A binder for this site has to cover a chemically mixed surface, where nonpolar side chains lie among charged groups and stretches of loop backbone. Burying the nonpolar parts is favorable, but any polar group buried along with them needs a partner to replace the water it loses. The target is a bacterial protein containing an iron-type alcohol dehydrogenase/glycerol dehydrogenase (GldA) domain, and the design is a 65-residue minibinder built from two helices. All structures and binding effects here are model predictions, and experiments might show otherwise.

Target sequence: MDYKETIDVLLADFKQGRFIYGENCMGEVGDAVASYGTKAILIRNQFPGIDPLLTPLRSSLHLAGVELILESIDVIRPNAPEEDLLRTAKFLKETQHDVVISMGGGSTIDAVKAAIVLDVLGGEIEDYFGVGKVTETLEKMEKILTPHVAIQTAASSAAHLTKYSNITNLETSQKKLIVDEAIVPQVPVLD

Starting binder sequence: MSLRSLLRFGRIILGIFERIARLYERNGETDDARHLRRLVRKMRKAVRDASRDVRAEERAERRRR

Predicted structure:
């Protein structure tokens, strides 16, 4: 039996679509992003050891004809505060783009899920907390979310695979949750 | 990809699935949790089978010396 094929079948049973994983898999990301368009925004954190991931990422995007038209670094603080995702949504609204790439841990990926929702659908973040609110609004407005490629850099996080976005209100210290299949990243990446 | 490398990624994915299953349970997603626990069981089997094949391959390599 081919064990890679077995793993791929089990991943497909869990998450339909492309899941990029493996040693040095960042070279595969450019083609996956290019399937959605040629203008990408990268929202990422800075950390020691990021350069060995960024170099092949940038090369693969360039080779696939994808332009990084905006790169925002360290705009999402731990626990994905509402203020940070609101600012990120503003960056998305002000920049024409085909795809959003998040690169970081769970806070970054979750915040970008929410920022995409606000960019596409508008309203207030409170409109989307709870179950199925994003899908309801997408159907009403006849829209689809911008594709999201999520590059997970924290081994303990599953945010690149889930329908959850966990957001913190810093004034109340409350965490609130968006629960919706529509926010699951189209392409999760694990290197 | 080598069988050892594949085994390592299988273990990482298993840990991710277990974490997601716990998230589903905390949020009352009982059907999703049950489905994912079945996938966890299948992944554990695949990891065990791969581990056996790695050990068998290593024994065969030693015999060829």

Each variant is made from the best design so far, called the reference, and is compared with it. The starting design is the first reference, and it has no reliably predicted position on the target.

D49E, in the binder's second helix, is predicted to be harmless, with no real gain either. The replacement keeps the negative charge and lengthens the side chain by one carbon. Neither version settles into a dependable binding mode, so there are no contacts to compare. The reference keeps D49.

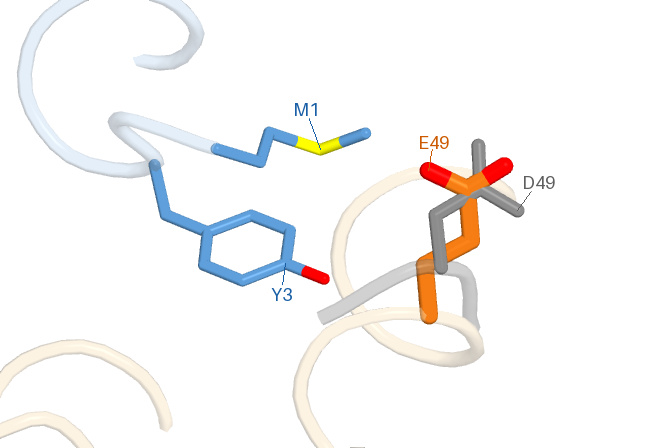
D49E is shown near the target's M1 and Y3, with the old side chain in gray, the new one in orange and target residues in blue. Here and below, any dashes link polar atoms that lie close in one sampled model; the discussion ignores those that don't recur across predictions.

With F9E in the first helix, the variant is expected to be a weaker binder. An aromatic ring gives way to a carboxylate, perhaps removing nonpolar surface that the binder could bury. Placement remains uncertain before and after, so no specific contact accounts for the result. F9 stays.

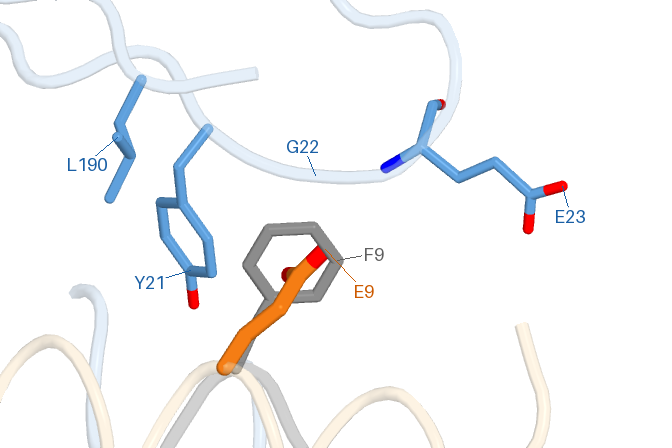
F9E is shown with the target's Y21, G22, E23 and L190.

R19Y, also in the first helix, is predicted to bind far more tightly. The binder now takes up a well-defined position, with Y19 resting against the target's A158. A ring plausibly suits that small nonpolar residue better than a flexible, charged arginine, although this contact alone hardly explains so large a change. This variant becomes the reference.

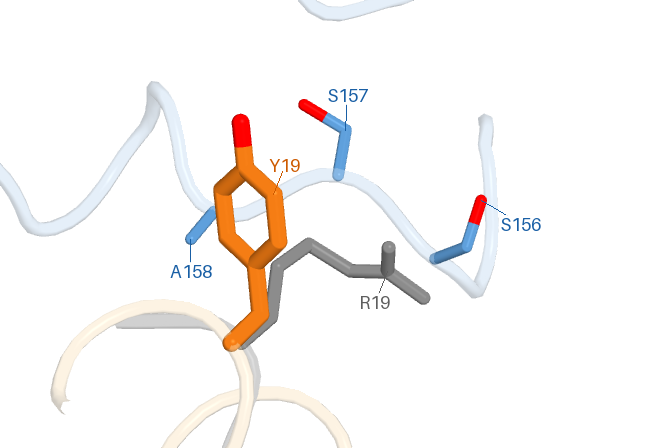
R19Y is shown beside the target's S156, S157 and A158.

F17P is predicted to be very harmful. In the reference, the binder's F17 lies against L10, L11 and F14, a nonpolar patch on a target helix, whereas the variant can no longer be placed with confidence. Proline removes the ring and also lacks the backbone NH needed in the middle of a helix, so lost packing and a distorted first helix may both contribute. F17 is retained.

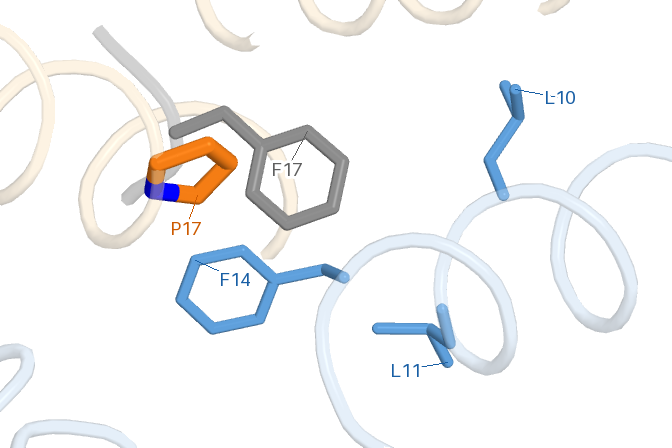
F17P is shown with the target's L10, L11 and F14, the variant being overlaid on the earlier design's pose.

The L39Q variant is expected to be a much weaker binder. From the second helix, L39 touches the target's D13 and F14, and with glutamine in its place the binding mode again becomes uncertain. The likely problem is a polar amide where a hydrocarbon had covered the target's phenylalanine. The replacement is dropped.

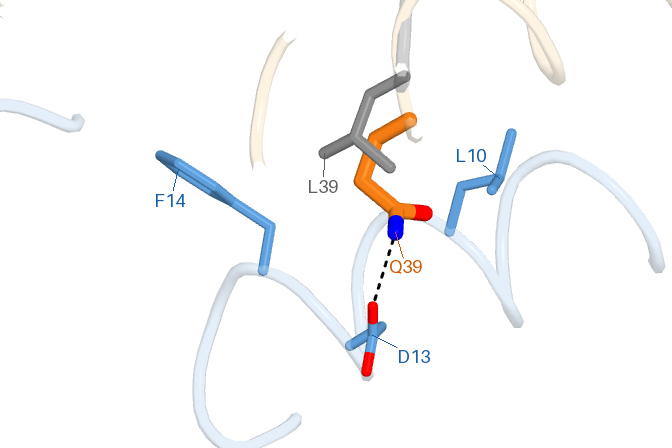
L39Q is shown with the target's L10, D13 and F14.

I16Q, in the first helix, is predicted to be helpful. The isoleucine makes nonpolar contact with the target's A158 and L161. Glutamine keeps the contact with A158 and adds a hydrogen bond to the backbone of the target's S157, which suggests that this loop offers a partner to a well-placed polar group.

The surrounding interface shifts too. The binder's I12 reaches the target's A155, its I20 takes over contact with L161, and its D49 gains a backbone hydrogen bond to the target's Y3. Meanwhile, the binder's R8 loses a salt bridge to the target's E23, and its F17 and Y19 leave the target's L10 and A158, respectively. The new reference carries both R19Y and I16Q.

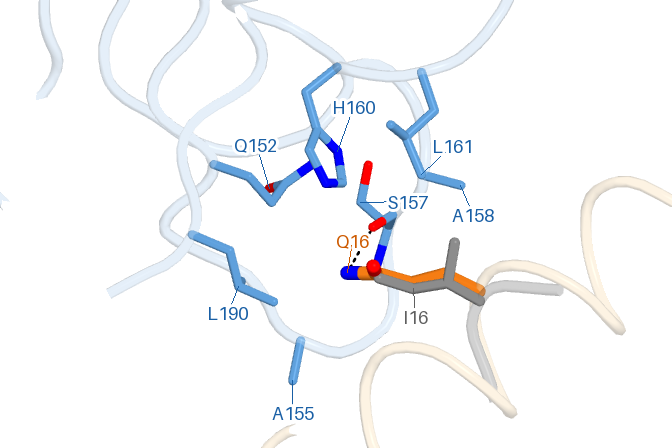
I16Q is shown among target residues including A155, S157, A158, H160 and L161.

D53F, farther along the second helix, is predicted to bind more weakly. The aspartate both touches the target's Y3 and hydrogen bonds to it, while phenylalanine only grazes it. The backbone hydrogen bond from the binder's D49 to that tyrosine also disappears. Polar pairing seems to matter more here than an added ring, and new contacts along the first helix do not make up for the loss. D53 stays.

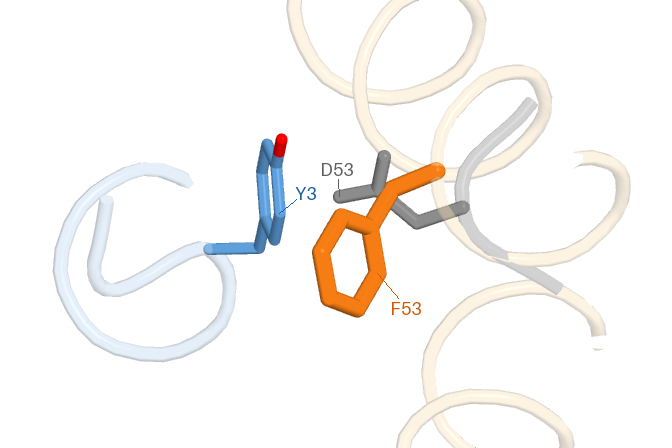
D53F is shown next to the target's Y3.

With N27S, near the end of the first helix, the design is expected to be a weaker binder. Asparagine lies against the target's Y164, which the shorter serine scarcely reaches. The binder's Y24 loses its contact with Y164 as well, so shortening this side chain may loosen the local fit around the ring. The reference is unchanged.

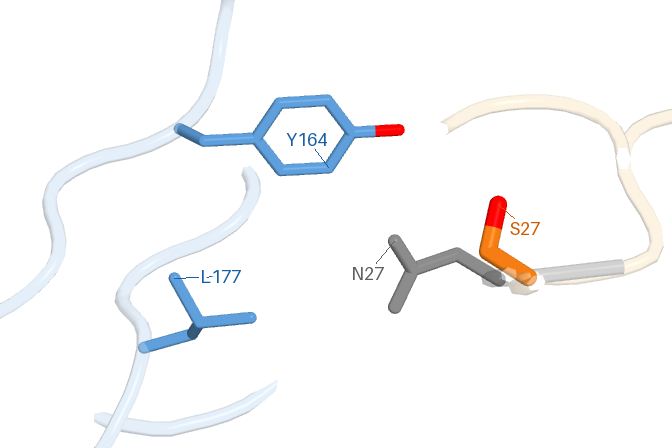
N27S is shown with the target's Y164 and L177.

M1R, at the binder's N-terminus, is predicted to be harmful. Methionine rests on the target's G22, but arginine finds no lasting partner, and the binder's S5 loses its packing against the target's E23. The charged side chain may prefer solvent, even with an acidic target residue in the neighborhood. The methionine is kept.

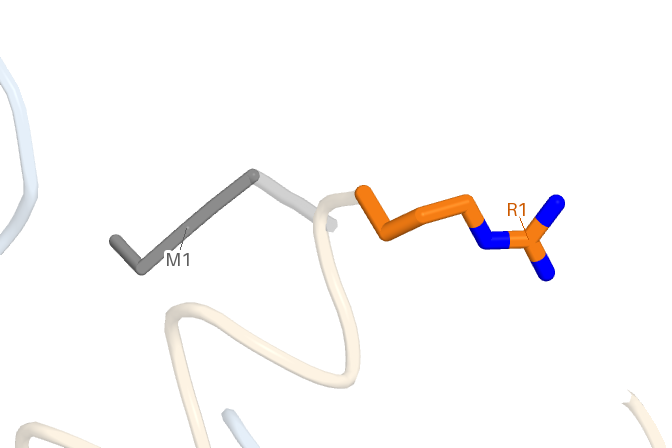
M1R is shown with the old binder overlaid on the new pose and no target residue close enough to be drawn.

The Y24L variant is predicted to bind much more weakly. The binder's tyrosine, in the first helix, sits against the target's Y164, whereas leucine only brushes K163 and Y164. Across the interface, the binder's H35 loses its hydrogen bond to the target's D13, although Q16 and F17 of the binder gain contacts. The reach and flat face of an aromatic ring appear to matter more than nonpolar character alone. Y24 remains.

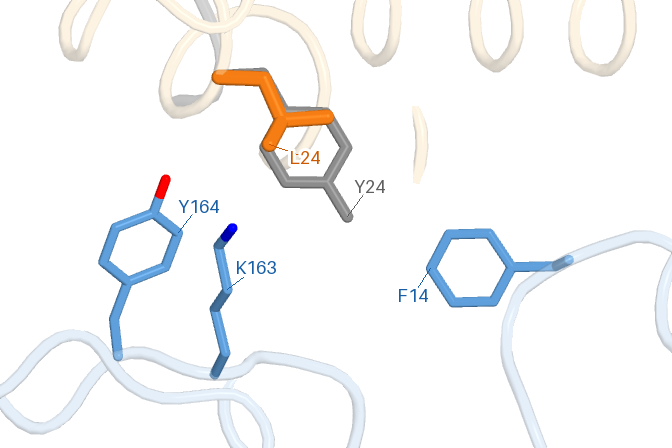
Y24L is shown with the target's F14, K163 and Y164.

I20Q is expected to give a far weaker binder. From the first helix, I20 spans the target's F14, A158, L161 and T162, linking a helix to a loop. Glutamine keeps only F14 and T162 and forms no hydrogen bond to the target, so its amide probably pays for burial without compensation. A new hydrogen bond from the binder's Q16 to the target's H160 does not rescue it. The same exchange that suits position 16 thus has the opposite effect one turn away, and I20 stays.

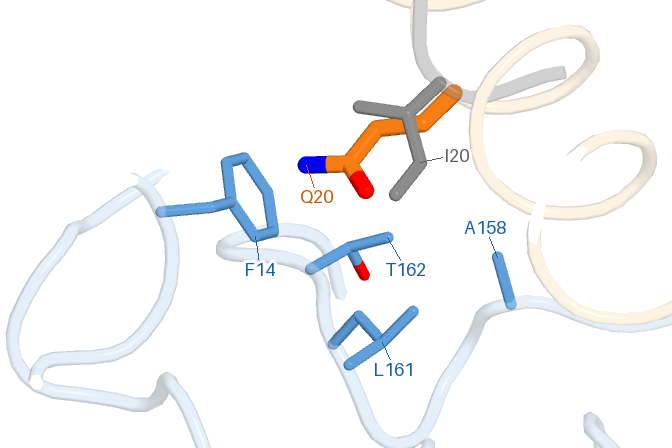
I20Q is shown with the target's F14, A158, L161 and T162.

L39F is predicted to be strongly harmful. The ring trades leucine's contact with the target's D13 for L10 and L11, while still touching F14. Its neighbors give way: the binder's I13 leaves the target's L11, its I20 leaves F14, and its H35 no longer hydrogen bonds to D13. The extra bulk seems to displace them, while the earlier glutamine result points to a separate need for nonpolar character. The reference keeps leucine.

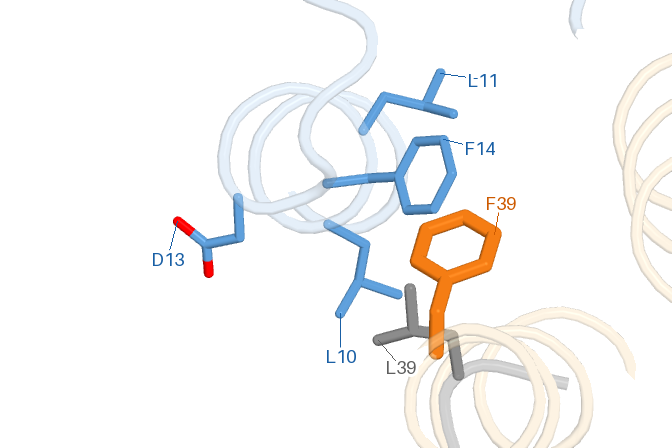
L39F is shown with the target's L10, L11, D13 and F14.

With L36Y in the second helix, the design is predicted to bind more weakly. Both side chains touch the target's F14, but with tyrosine present the binder's I20 loses that contact. The binder's I12 also parts from the target's L190, and its S5 stops packing against E23. Crowding around F14 is a plausible cause, and a restored salt bridge from the binder's R8 to the target's E23 is not enough to offset it. L36 is retained.

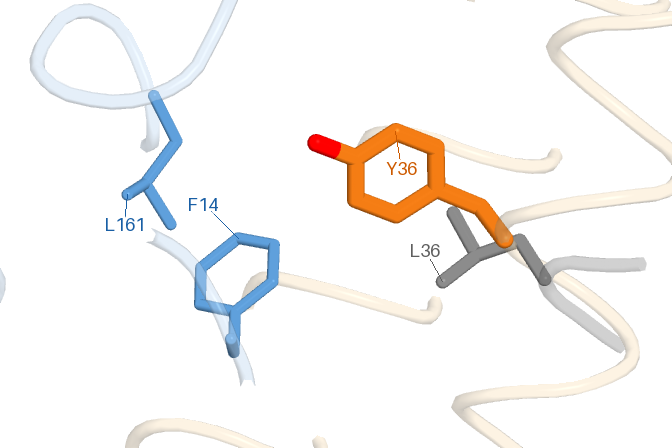
L36Y is shown with the target's F14 and L161.

S5V and D49S, one in each helix, are together predicted to leave binding about the same. Valine still touches the target's E23 but cannot form serine's hydrogen bond to it, while the binder's R8 regains its salt bridge there. S49 preserves both the packing and the backbone hydrogen bond to the target's Y3. The replacements could each be neutral or could cancel, and the pair is not adopted.

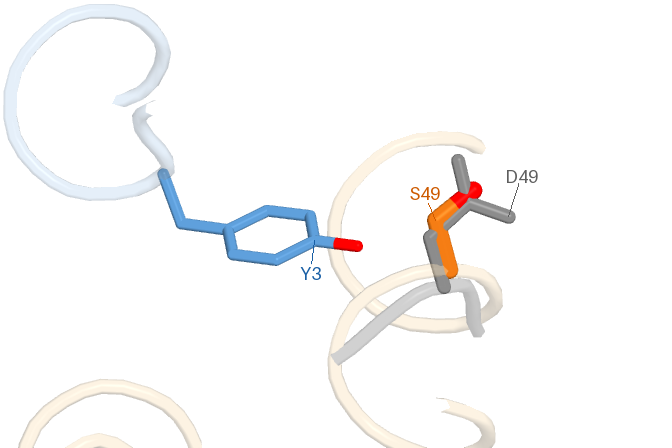
D49S is shown beside the target's Y3.

The variant combining G10I and H35R is expected to be a weaker binder. In the first helix, isoleucine makes firm contact with the target's I7, which glycine hardly reaches. In the second, arginine loses histidine's hydrogen bond to the target's D13 and finds no stable substitute. The binder's I13, I20 and L39 also lose contacts with the target's L11, F14 and D13, respectively. Added bulk, the missing hydrogen bond or both could be responsible, and neither replacement is kept.

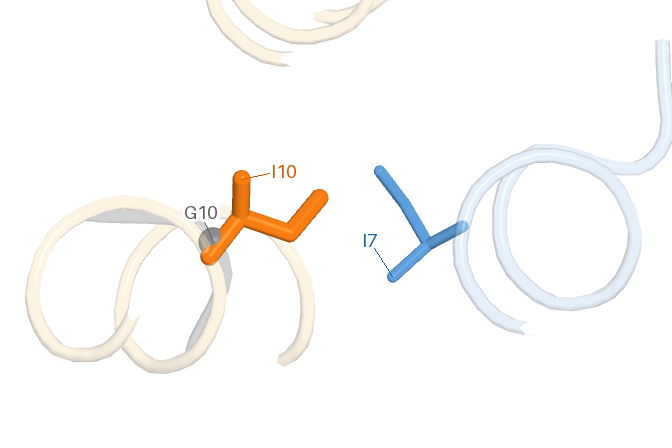
G10I is shown next to the target's I7.

L39I is predicted to bind more tightly. Isoleucine keeps leucine's contacts with the target's D13 and F14 and adds L10, while the binder's F17 gains contact with the target's L161. Taken with the glutamine and phenylalanine variants, this suggests a space that suits a medium-sized hydrocarbon and is sensitive to where it branches. L39I joins the reference.

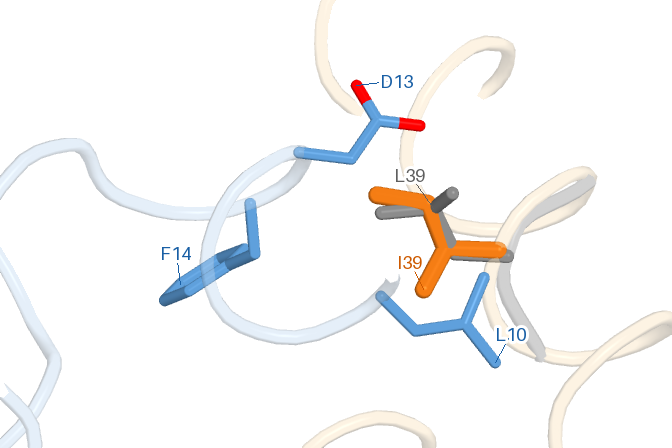
L39I is shown with the target's L10, D13 and F14.

L23V, in the first helix, is predicted to be harmless but no improvement. Both side chains touch the target's Y164, and the other contacts hold. The smaller valine is apparently enough to maintain this part of the interface. The reference keeps L23.

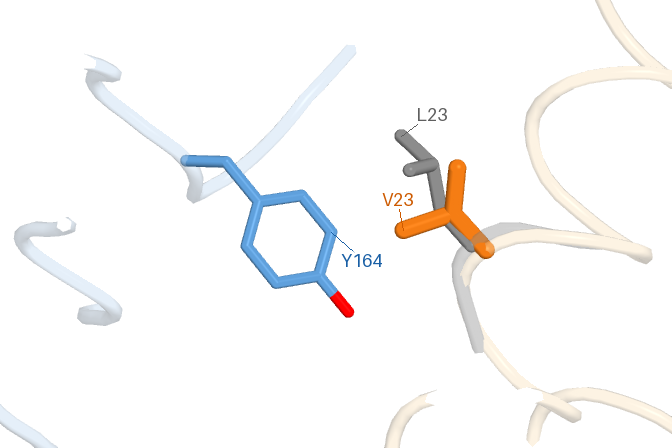
L23V is shown beside the target's Y164.

D49S and A50L, neighbors in the second helix, are together predicted to be helpful. S49 keeps the packing and backbone hydrogen bond to the target's Y3 and adds a further hydrogen bond, while L50 offers the same ring a larger nonpolar surface than alanine does. The binder's L3 loses contact with that tyrosine, and its E29 loses a hydrogen bond to the target's Y164. A closer fit around the target's Y3 may explain the gain, but neither replacement is tested alone, so the credit belongs to the pair. Both are carried forward.

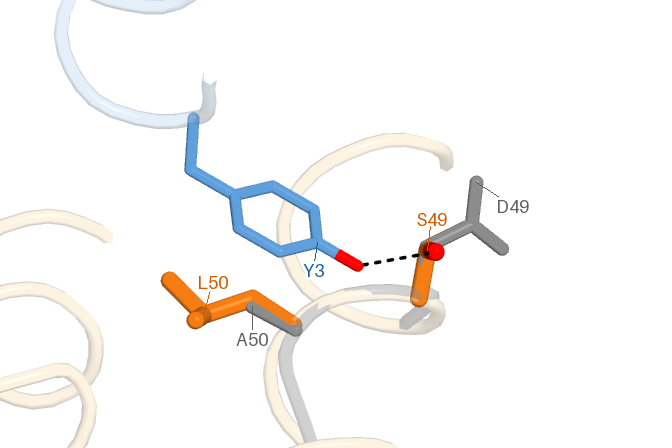
D49S and A50L are shown with the target's Y3.

The best design overall carries I16Q, R19Y, L39I, D49S and A50L. It has a confidently modelled interface and is expected to be a far stronger binder than the starting design.

Final binder sequence: MSLRSLLRFGRIILGQFEYIARLYERNGETDDARHLRRIVRKMRKAVRSLSRDVRAEERAERRRR

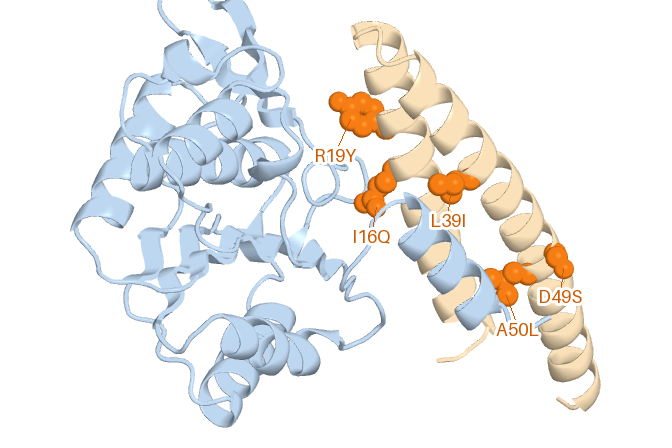
The whole final complex is shown with the target in pale blue, the binder in pale orange and the side chains that differ from the start as orange spheres.

The predictions favor a closely fitted nonpolar center around the target's L10, L11, F14 and L161. On the binder, that means phenylalanine at 17, isoleucine at 20 and 39, and leucine at 36. The binder's F9, I12 and I13 extend this surface toward the target's Y21, A155 and L190, and its L6 and M43 cover the target's I7, though of these only F9 is tested. The target's Y164 is best served by tyrosine at binder position 24 and asparagine at 27, with leucine or valine at 23. Tyrosine is also strongly favored over arginine at binder position 19, although it makes no direct contact in the final model.

Polar side chains are favored where they have a specific partner. The binder's Q16 pairs with the backbone of the target's S157, its H35 with the target's D13, and its S49 and D53 with the target's Y3, supported by the binder's L50. The binder's E29 and D32 form untested salt bridges to the target's K163, with D32 also lying close to the like charge of the target's E181.

On the binder, the predictions argue against proline at 17, glutamine at 20 or 39, aromatic bulk at 36, 39 or 53, glutamate at 9, arginine at 1, and the smaller side chains tried at 24 and 27. Above all, they favor side chains that fit the nonpolar center without pushing their neighbors off the target's F14.